Nanobody substitutions against PtkA

The target is the tyrosine-protein kinase PtkA from Mycobacteriales.

Target sequence: MTDTLVIFDLDGTLTDSAEGIVASFRHALDAVGAPVPDGDLVSMIVGPPMPHTLSRLGLGDRVDEAIAAYRADYTTRGWAMNRVFDGIPELLDDLRTAGVRLAVATSKAEPTAQRILEHFELHEHFEVIAGASPDGTRARKADVVARALELLGDVPERVLMIGDRAHDVEGAAEHGIDTVVVGWGYGREDFAGPDAARPAAHVATVDDLREVLGV

Starting nanobody, numbered sequentially along the chain: QVQLQESGGGLVQAGDSLRLSCTTSGSTSGIKIVGWFRQAPGEEREFGASITSRGIEAYADSVKGRFTISRDNAKNTVYLQMNSLKAEDTAVYYCAADYEVRFLNRDKYEYWGQGTQVTVSS

The predicted pose of the binder on its target:
């Protein structure tokens, strides 16, 4: 398996981070005096880059203030309202033992992703932890995947993405990389309908993912 | 060790349905994955669909929504239900099996059947 790379998304795939993201999102909107949108906040906001999400809310000239408030709260409070999905540490151990090379590609800001993975003691499994850039030049999942591959240098012939949202499938596909979508994350509604992104497979549980990955 | 026998191929019209069967024999305990592949004249063999021992299905983009893979463990048989067939589905269809899940390298199964011809006309 040393000729194999598996790239993981972070939010909704390795970590159950929705509570913290929603909390800091609400904080940001309160700070600028804006109402919180109706509906399923988790589905709307967890996965895409937060600056992009806030820019679409009609905040006018308050968008930059909302982004700053979000970041201030998330980097001090929201980031820690987080947990690892059951079975993930054991899965990562077994993949590494099987000789599978591991990387992270997340739309979360790269320094924050690093901090989260260190907090949960998962960082040592991954050769590369790639995330969004602070200056906004790397924000799309496809760009983050490109950074992961660049940092690896010697990319194996067999590469697979593991994610929970449509942008994981779409971003990996720009690089010719298949995606396995996990059912425990936040993207169940992404894959309904005739125009939905089409992953290579859907798995409902970590045990199902183990079978697909051969561990 | 493992022998695979495909059946159910034939000549059909565009829009028709056809069901292929793959029966495994020999050392069948421990098979972790069965896949269907196809090869059109002059082309390389391509992945169509697979199903793991836990029932996890995977499909190539070209067949999603039209083909369904399923299994009957009591009969050691995997089925490929092919609906809304198109002329471009014309190919020899091969069943393949492995003791290891080959999801990351779908073309490298250890055991292969002889193939069954599917021809979709007009």
């Amino acid at each position: 398996m040393t000729d194999t790379l598996v790239i993981f998304d972070l939010d909704g795939t390795l970590t159950d981070s929705a509570e913290g993201i929603v909390a800091s999102f609400r904080h940001a909107l309160d700070a600028v005096g804006a109402p919180v949108p109706d509906g399923d906040l988790v589905s709307m906001i967890v996965g895409p880059p937060m600056p992009h999400t806030l820019s679409r809310l009609g905040l006018g000239d308050r968008v930059d203030e909302a982004i700053a408030a979000y970041r201030a709260d998330y980097t001090t409070r929201g980031w820690a309202m987080n947990r690892v999905f059951d079975g993930i540490p054991e899965l990562l151990d077994d993949l590494r033992t099987a000789g599978v090379r591991l990387a992270v590609a997340t739309s979360k800001a790269e320094p924050t992703a690093q901090r989260i993975l260190e907090h949960f003691e998962l960082h040592e499994h991954f050769e590369v932890i790639a995330g969004a850039s602070p200056d906004g030049t790397r924000a799309r999942k496809a760009d983050v995947v490109a950074r992961a591959l660049e940092l690896l240098g010697d990319v194996p012939e067999r590469v697979l993405m593991i994610g929970d949202r449509a942008h994981d499938v779409e971003g990996a596909a720009e690089h010719g990389i298949d995606t396995v979508v996990v059912g425990w994350g936040y993207g169940r509604e992404d894959f309904a309908g005739p125009d939905a992104a089409r992953p290579a497979a859907h798995v409902a549980t970590v045990d199902d993912l183990r079978e697909v990955l051969g561990v | 060790q493992v022998q695979l026998q495909e059946s159910g191929g034939g000549l059909v019209q565009a829009g028709d349905s056809l069901r292929l069967s793959c029966t495994t024999s020999g050392s069948t305990s421990g098979i972790k994955i069965v896949g269907w592949f196809r090869q059109a004249p002059g082309e390389e063999r391509e992945f169509g669909a697979s199903i793991t021992s836990r029932g996890i299905e995977a499909y190539a983009d070209s067949v999603k929504g039209r083909f369904t893979i399923s299994r009957d463990n009591a009969k050691n048989t995997v089925y490929l239900q092919m609906n809304s067939l198109k002329a471009e589905d014309t190919a020899v269809y091969y069943c393949a099996a492995d003791y290891e899940v080959r999801f990351l390298n779908r073309d490298k199964y250890e055991y292969w059947g002889q193939g069954t011809q599917v021809t979709v006309s007009s």

All structures and binding effects described here are computed, not measured.

1. Problem: What happens when the nanobody takes S53D in CDR2 and L104R in CDR3 together? Solution: The pair brings a large predicted loss. In the starting baseline, S53 hydrogen-bonds to target E211, and L104 rests against target T4 and L160. The variant cannot be placed reliably on the target. Aspartate may repel E211, and arginine may suit the largely nonpolar leucine site poorly, but this step cannot separate the two effects.

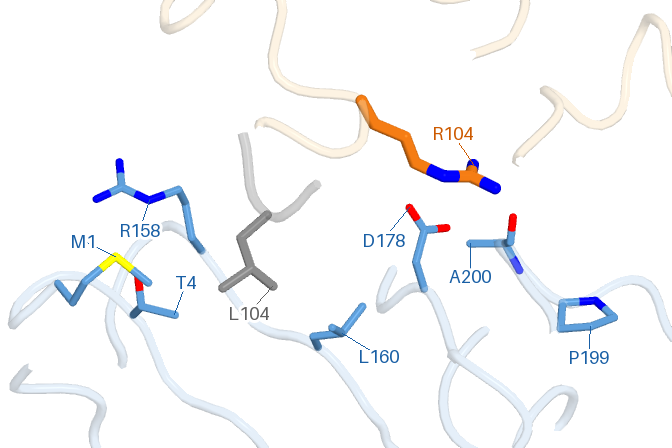
L104R overlaid on the baseline pose, with the old side chain gray, the new one orange, and target residues including T4, R158 and L160 blue. Here and below, any dashes link polar atoms that lie close in one sampled model; the discussion ignores those that don't recur across predictions.

2. Problem: How does F103W in CDR3 affect binding? Solution: It gives a predicted gain and enters the baseline. F103 lies against a hydrophobic patch formed by target L160, V180, A200, A201 and V212, and tryptophan touches the same residues. Its larger ring probably fills the patch more completely.

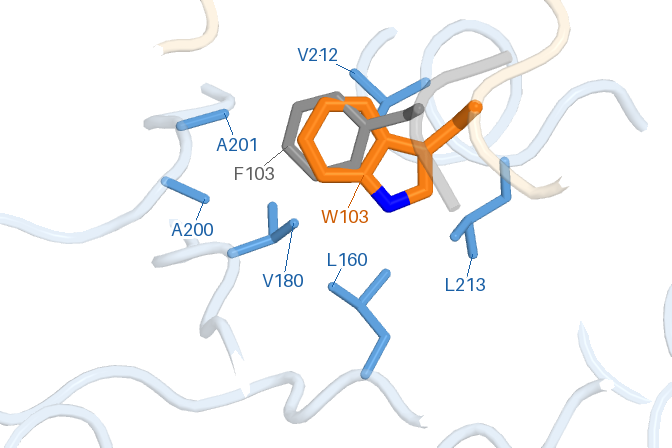
F103W among target L160, V180, A200, A201, V212 and L213.

3. Problem: What does V101K do, nearby in CDR3? Solution: The result is a predicted loss, so valine stays. V101 sits against target E211 and V212, while the lysine variant has no dependable pose. Although lysine could in principle pair with the glutamate, a compact nonpolar side chain seems to fit this helix surface better.

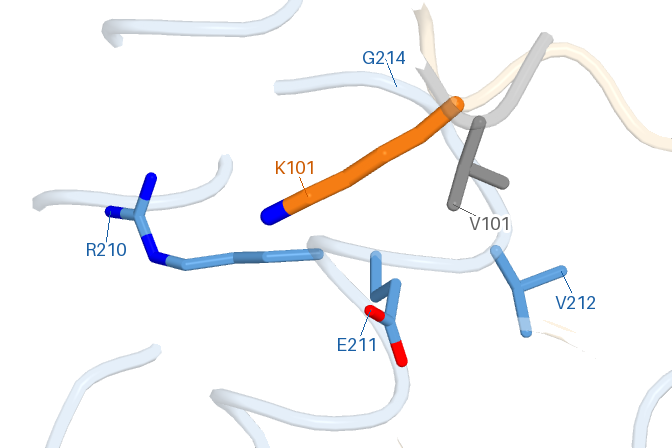
V101K beside target R210, E211, V212 and G214.

4. Problem: How does the design fare with L104D in CDR3? Solution: It suffers a large predicted loss, and the substitution is dropped. In the baseline, L104 touches target T4 and makes a backbone hydrogen bond to target R158. With aspartate, the binding arrangement becomes uncertain. A likely reason is the cost of taking a charged group out of water where leucine sits comfortably.

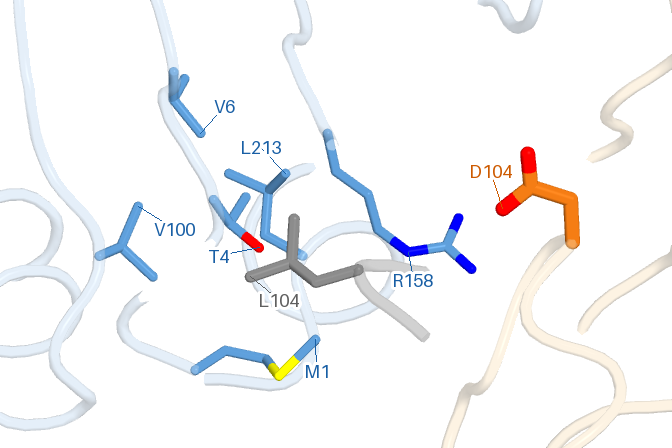
L104D overlaid on the baseline pose, near target residues including T4, V6, R158 and L213.

5. Problem: What follows from E57S in CDR2? Solution: A predicted loss follows, leaving the baseline unchanged. E57 only grazes target A200, A201 and H202, and serine grazes just the two alanines. Elsewhere, nanobody R54 gains a salt bridge to target E211, while nanobody L104 loses its contacts with target T4 and R158. The faint local contacts explain little, so the cost may lie in this wider shift.

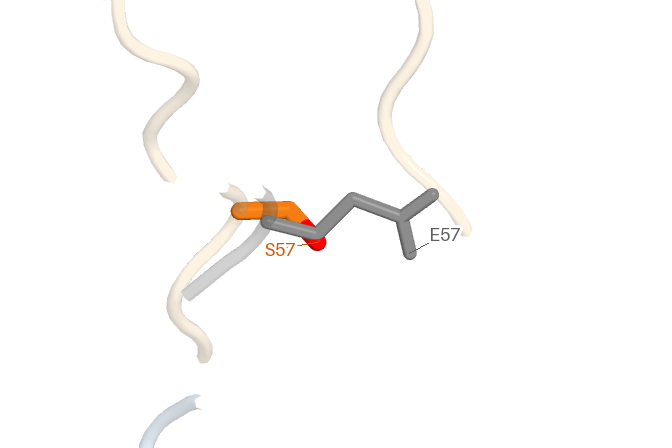
E57S, with no target residue close enough to be drawn.

6. Problem: What is the effect of L104Q in CDR3? Solution: Glutamine produces a large predicted loss and is not kept. Leucine's contact with target T4 and backbone hydrogen bond to target R158 give way to a complex that cannot be modelled with confidence. Since neutral glutamine fares poorly too, charge alone is unlikely to explain step 4. The position appears to prefer a hydrophobic side chain.

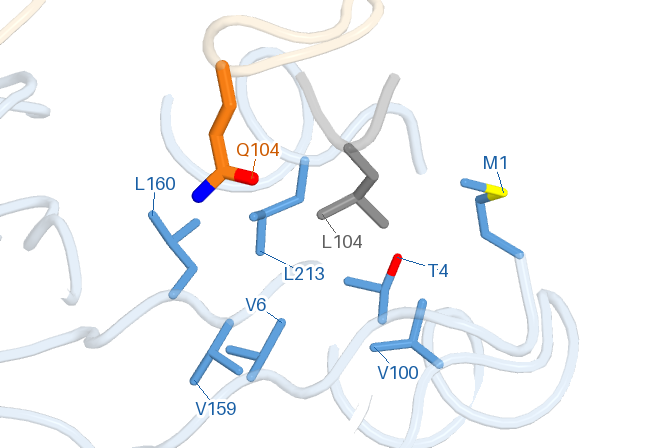
L104Q overlaid on the baseline pose, near target residues including T4, V6, L160 and L213.

7. Problem: What comes of combining Y59V in CDR2 with N105D in CDR3? Solution: Together they cause a large predicted loss, and neither is carried forward. The backbone of Y59 hydrogen-bonds to the backbone of target A200, while N105 only brushes target R158. The variant has no trustworthy pose to show whether aspartate reaches that arginine. Either substitution, or both, could be responsible.

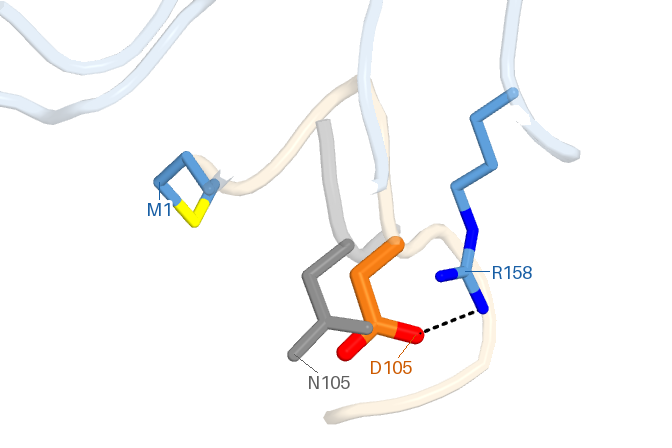
N105D with target M1 and R158.

8. Problem: How does R54K in CDR2 compare with the baseline? Solution: It is a predicted loss, so arginine remains. R54 lies against target D207 and E211 and forms a salt bridge with D208. Lysine pairs with E211 instead, and nanobody T52 and S53 lose their hydrogen bonds to that glutamate. Arginine's longer, broader side chain may let it engage D208 while leaving E211 available to its neighbors.

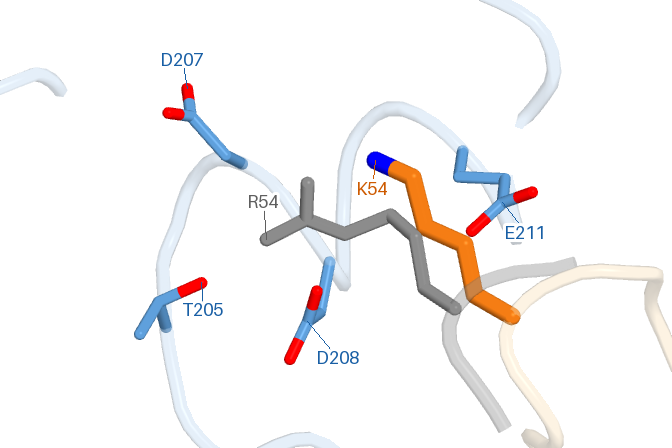
R54K with target T205, D207, D208 and E211.

9. Problem: What happens with Y59M in CDR2? Solution: A large predicted loss keeps tyrosine in the baseline. Y59 makes a backbone-to-backbone hydrogen bond with target A200, and the methionine variant finds no reliable placement. Methionine has the same backbone groups, so this contact does not explain the result. The aromatic ring may help hold this part of the nanobody in shape.

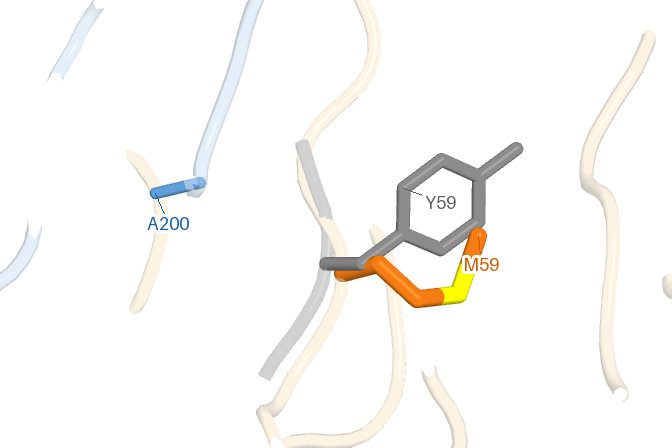
Y59M beside target A200.

10. Problem: How does the design respond to L104W in CDR3? Solution: Predicted binding is essentially unchanged, and leucine is retained. Where L104 contacts target T4 and R158, tryptophan spreads across target M1, T4, V6, R158 and L160, though without the backbone hydrogen bond. Nanobody I56 also picks up contact with target E211. The site seems to tolerate a large hydrophobic ring, but touching more residues brings no clear benefit.

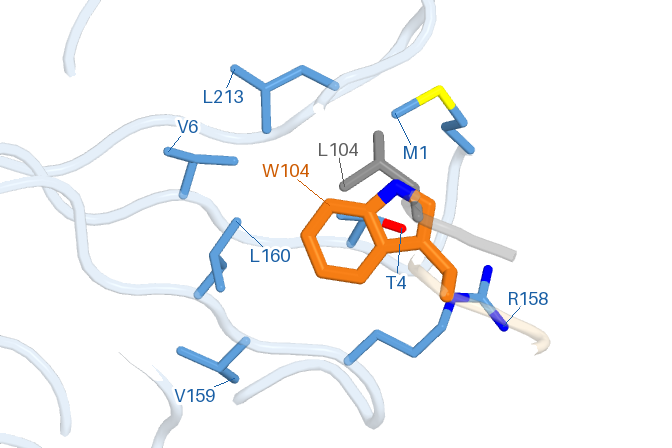
L104W among target residues including M1, T4, V6, R158 and L160.

11. Problem: What does T52L in CDR2 do? Solution: It leads to a large predicted loss and is discarded. T52 both presses against target E211 and hydrogen-bonds to it, whereas the leucine variant has no well-defined pose. Leucine lacks the hydroxyl needed for that bond, and its extra bulk may also crowd the site.

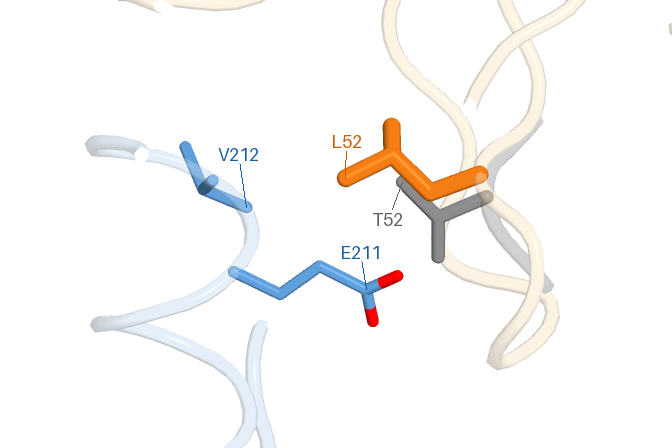
T52L beside target E211 and V212.

12. Problem: What is the effect of A58I in CDR2? Solution: Isoleucine delivers a large predicted gain and joins F103W in the baseline. A58 lightly touches target A200 and A201. Isoleucine keeps those light contacts and just reaches target V212, while nanobody I56 gains contact with target E211. The larger nonpolar side chain may fill spare room or steady CDR2, though such modest contact changes only partly explain the size of the effect.

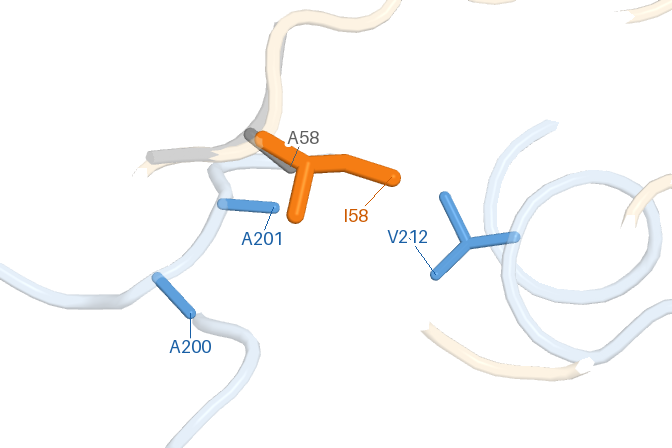
A58I with target A200, A201 and V212.

13. Problem: How does T52A in CDR2 fare? Solution: The outcome is a large predicted loss, and threonine stays. Alanine still touches target E211 but cannot make threonine's hydrogen bond to it. Both a smaller and a larger nonpolar residue do poorly here, which points to the missing hydroxyl as the shared cause.

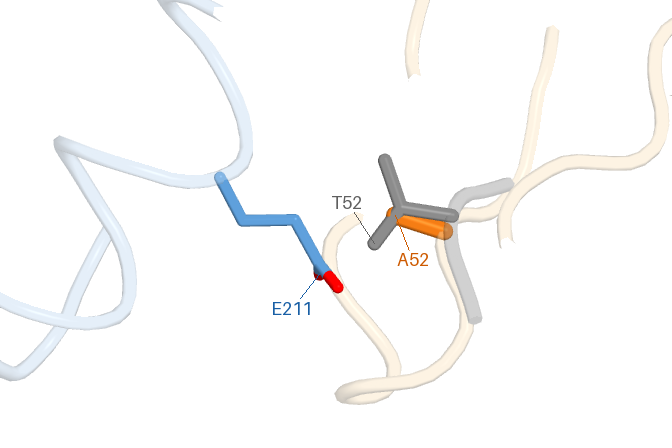
T52A beside target E211.

14. Problem: What results from R54A in CDR2 together with L104I in CDR3? Solution: This pair shows a large predicted loss, so the baseline stands. R54 has a salt bridge to target D208, plus packing and a backbone hydrogen bond with E211, and L104 leans on target L160. The variant's pose is uncertain. Alanine cannot form the salt bridge, a plausible cost given step 8, but isoleucine's different branching may also contribute.

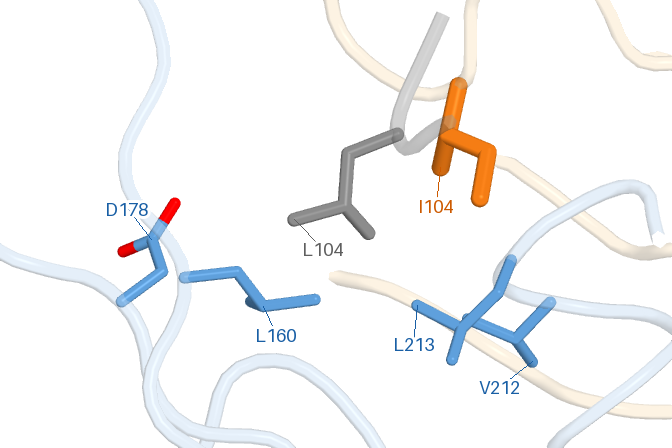
L104I overlaid on the baseline pose, with target L160, D178, V212 and L213.

15. Problem: What happens when CDR2 carries both T52Q and I58P? Solution: There is a large predicted loss, and both are set aside. In the baseline, T52 hydrogen-bonds to target E211 and I58 skims target A200, A201 and V212. No convincing complex emerges for the variant. Glutamine may be too long to reproduce threonine's bond, and proline may distort the backbone, but their shares are unknown.

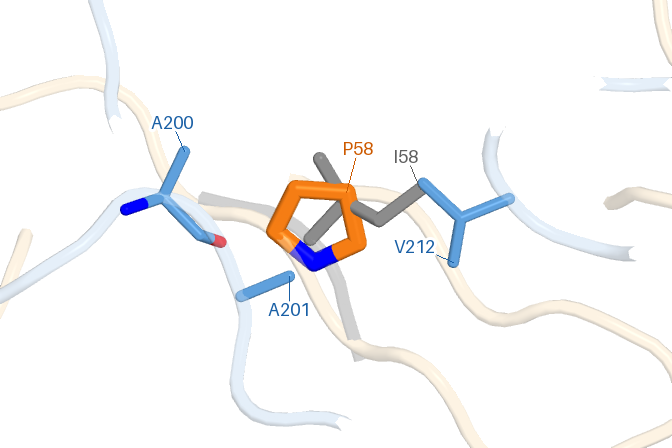
I58P overlaid on the baseline pose, with target A200, A201 and V212.

16. Problem: How do I33E in CDR1 and S53R in CDR2 act together? Solution: They yield a large predicted gain, and both enter the baseline. Position 33 makes no steady target contact before or after, and R53 only grazes target E211, to which serine hydrogen-bonds. Elsewhere, nanobody I58 settles against target V212, and nanobody W103 gains a hydrogen bond to that residue's backbone. Nanobody I56 loses contact with target V203 and E211, and nanobody D107 loses its salt bridge to target R158. A closer fit around V212, or arginine's attraction to the acidic helix, may explain the result, but neither substitution can be credited alone.

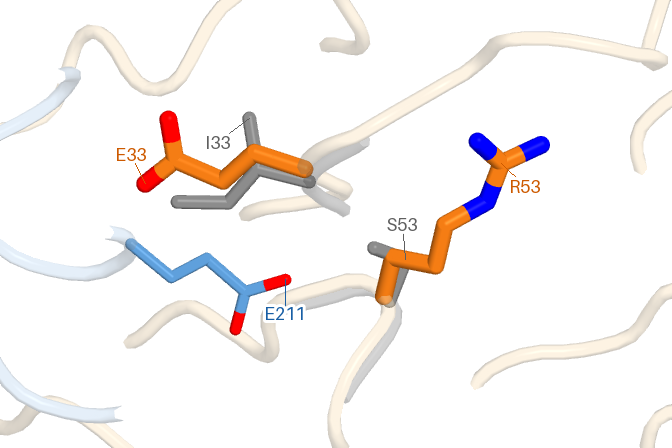
S53R and I33E, shown with target E211.

The best design overall carries I33E, S53R, A58I and F103W. It shows a large predicted gain over the start, and its interface is modelled with confidence.

Final sequence: QVQLQESGGGLVQAGDSLRLSCTTSGSTSGIKEVGWFRQAPGEEREFGASITRRGIEIYADSVKGRFTISRDNAKNTVYLQMNSLKAEDTAVYYCAADYEVRWLNRDKYEYWGQGTQVTVSS

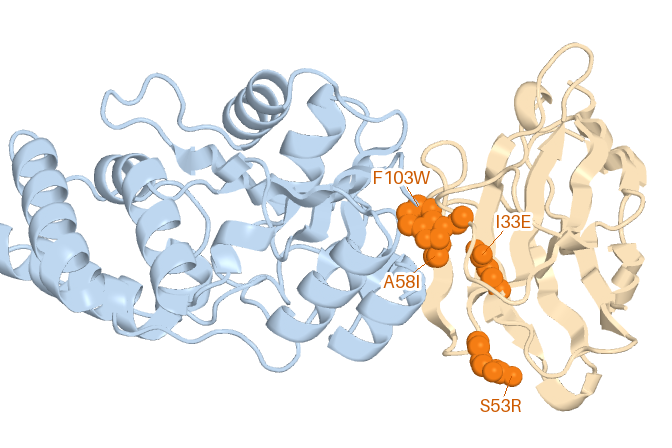
The whole final complex, with the target pale blue, the nanobody pale orange, and the side chains that differ from the start as orange spheres.

Against this target, the predictions favor a binder that covers the hydrophobic patch around target L160, V180, A200 and V212. On the nanobody, that means tryptophan at 103 and isoleucine at 58, each supported by a single substitution, alongside nonpolar I56 and V101. Position 104 appears to need a hydrophobic side chain, with leucine and tryptophan about equal.

At the target's acidic helix, the predictions favor nanobody T52, whose small hydroxyl-bearing side chain bonds to target E211, and nanobody R54, which pairs with target D208. They also favor keeping nanobody E57 and Y59 near target A200, and they support nanobody E33 and R53 only as a pair.

The nanobody changes to avoid, by these predictions, are nonpolar replacements at 52, lysine at 54 or 101, serine at 57, methionine at 59, and aspartate or glutamine at 104.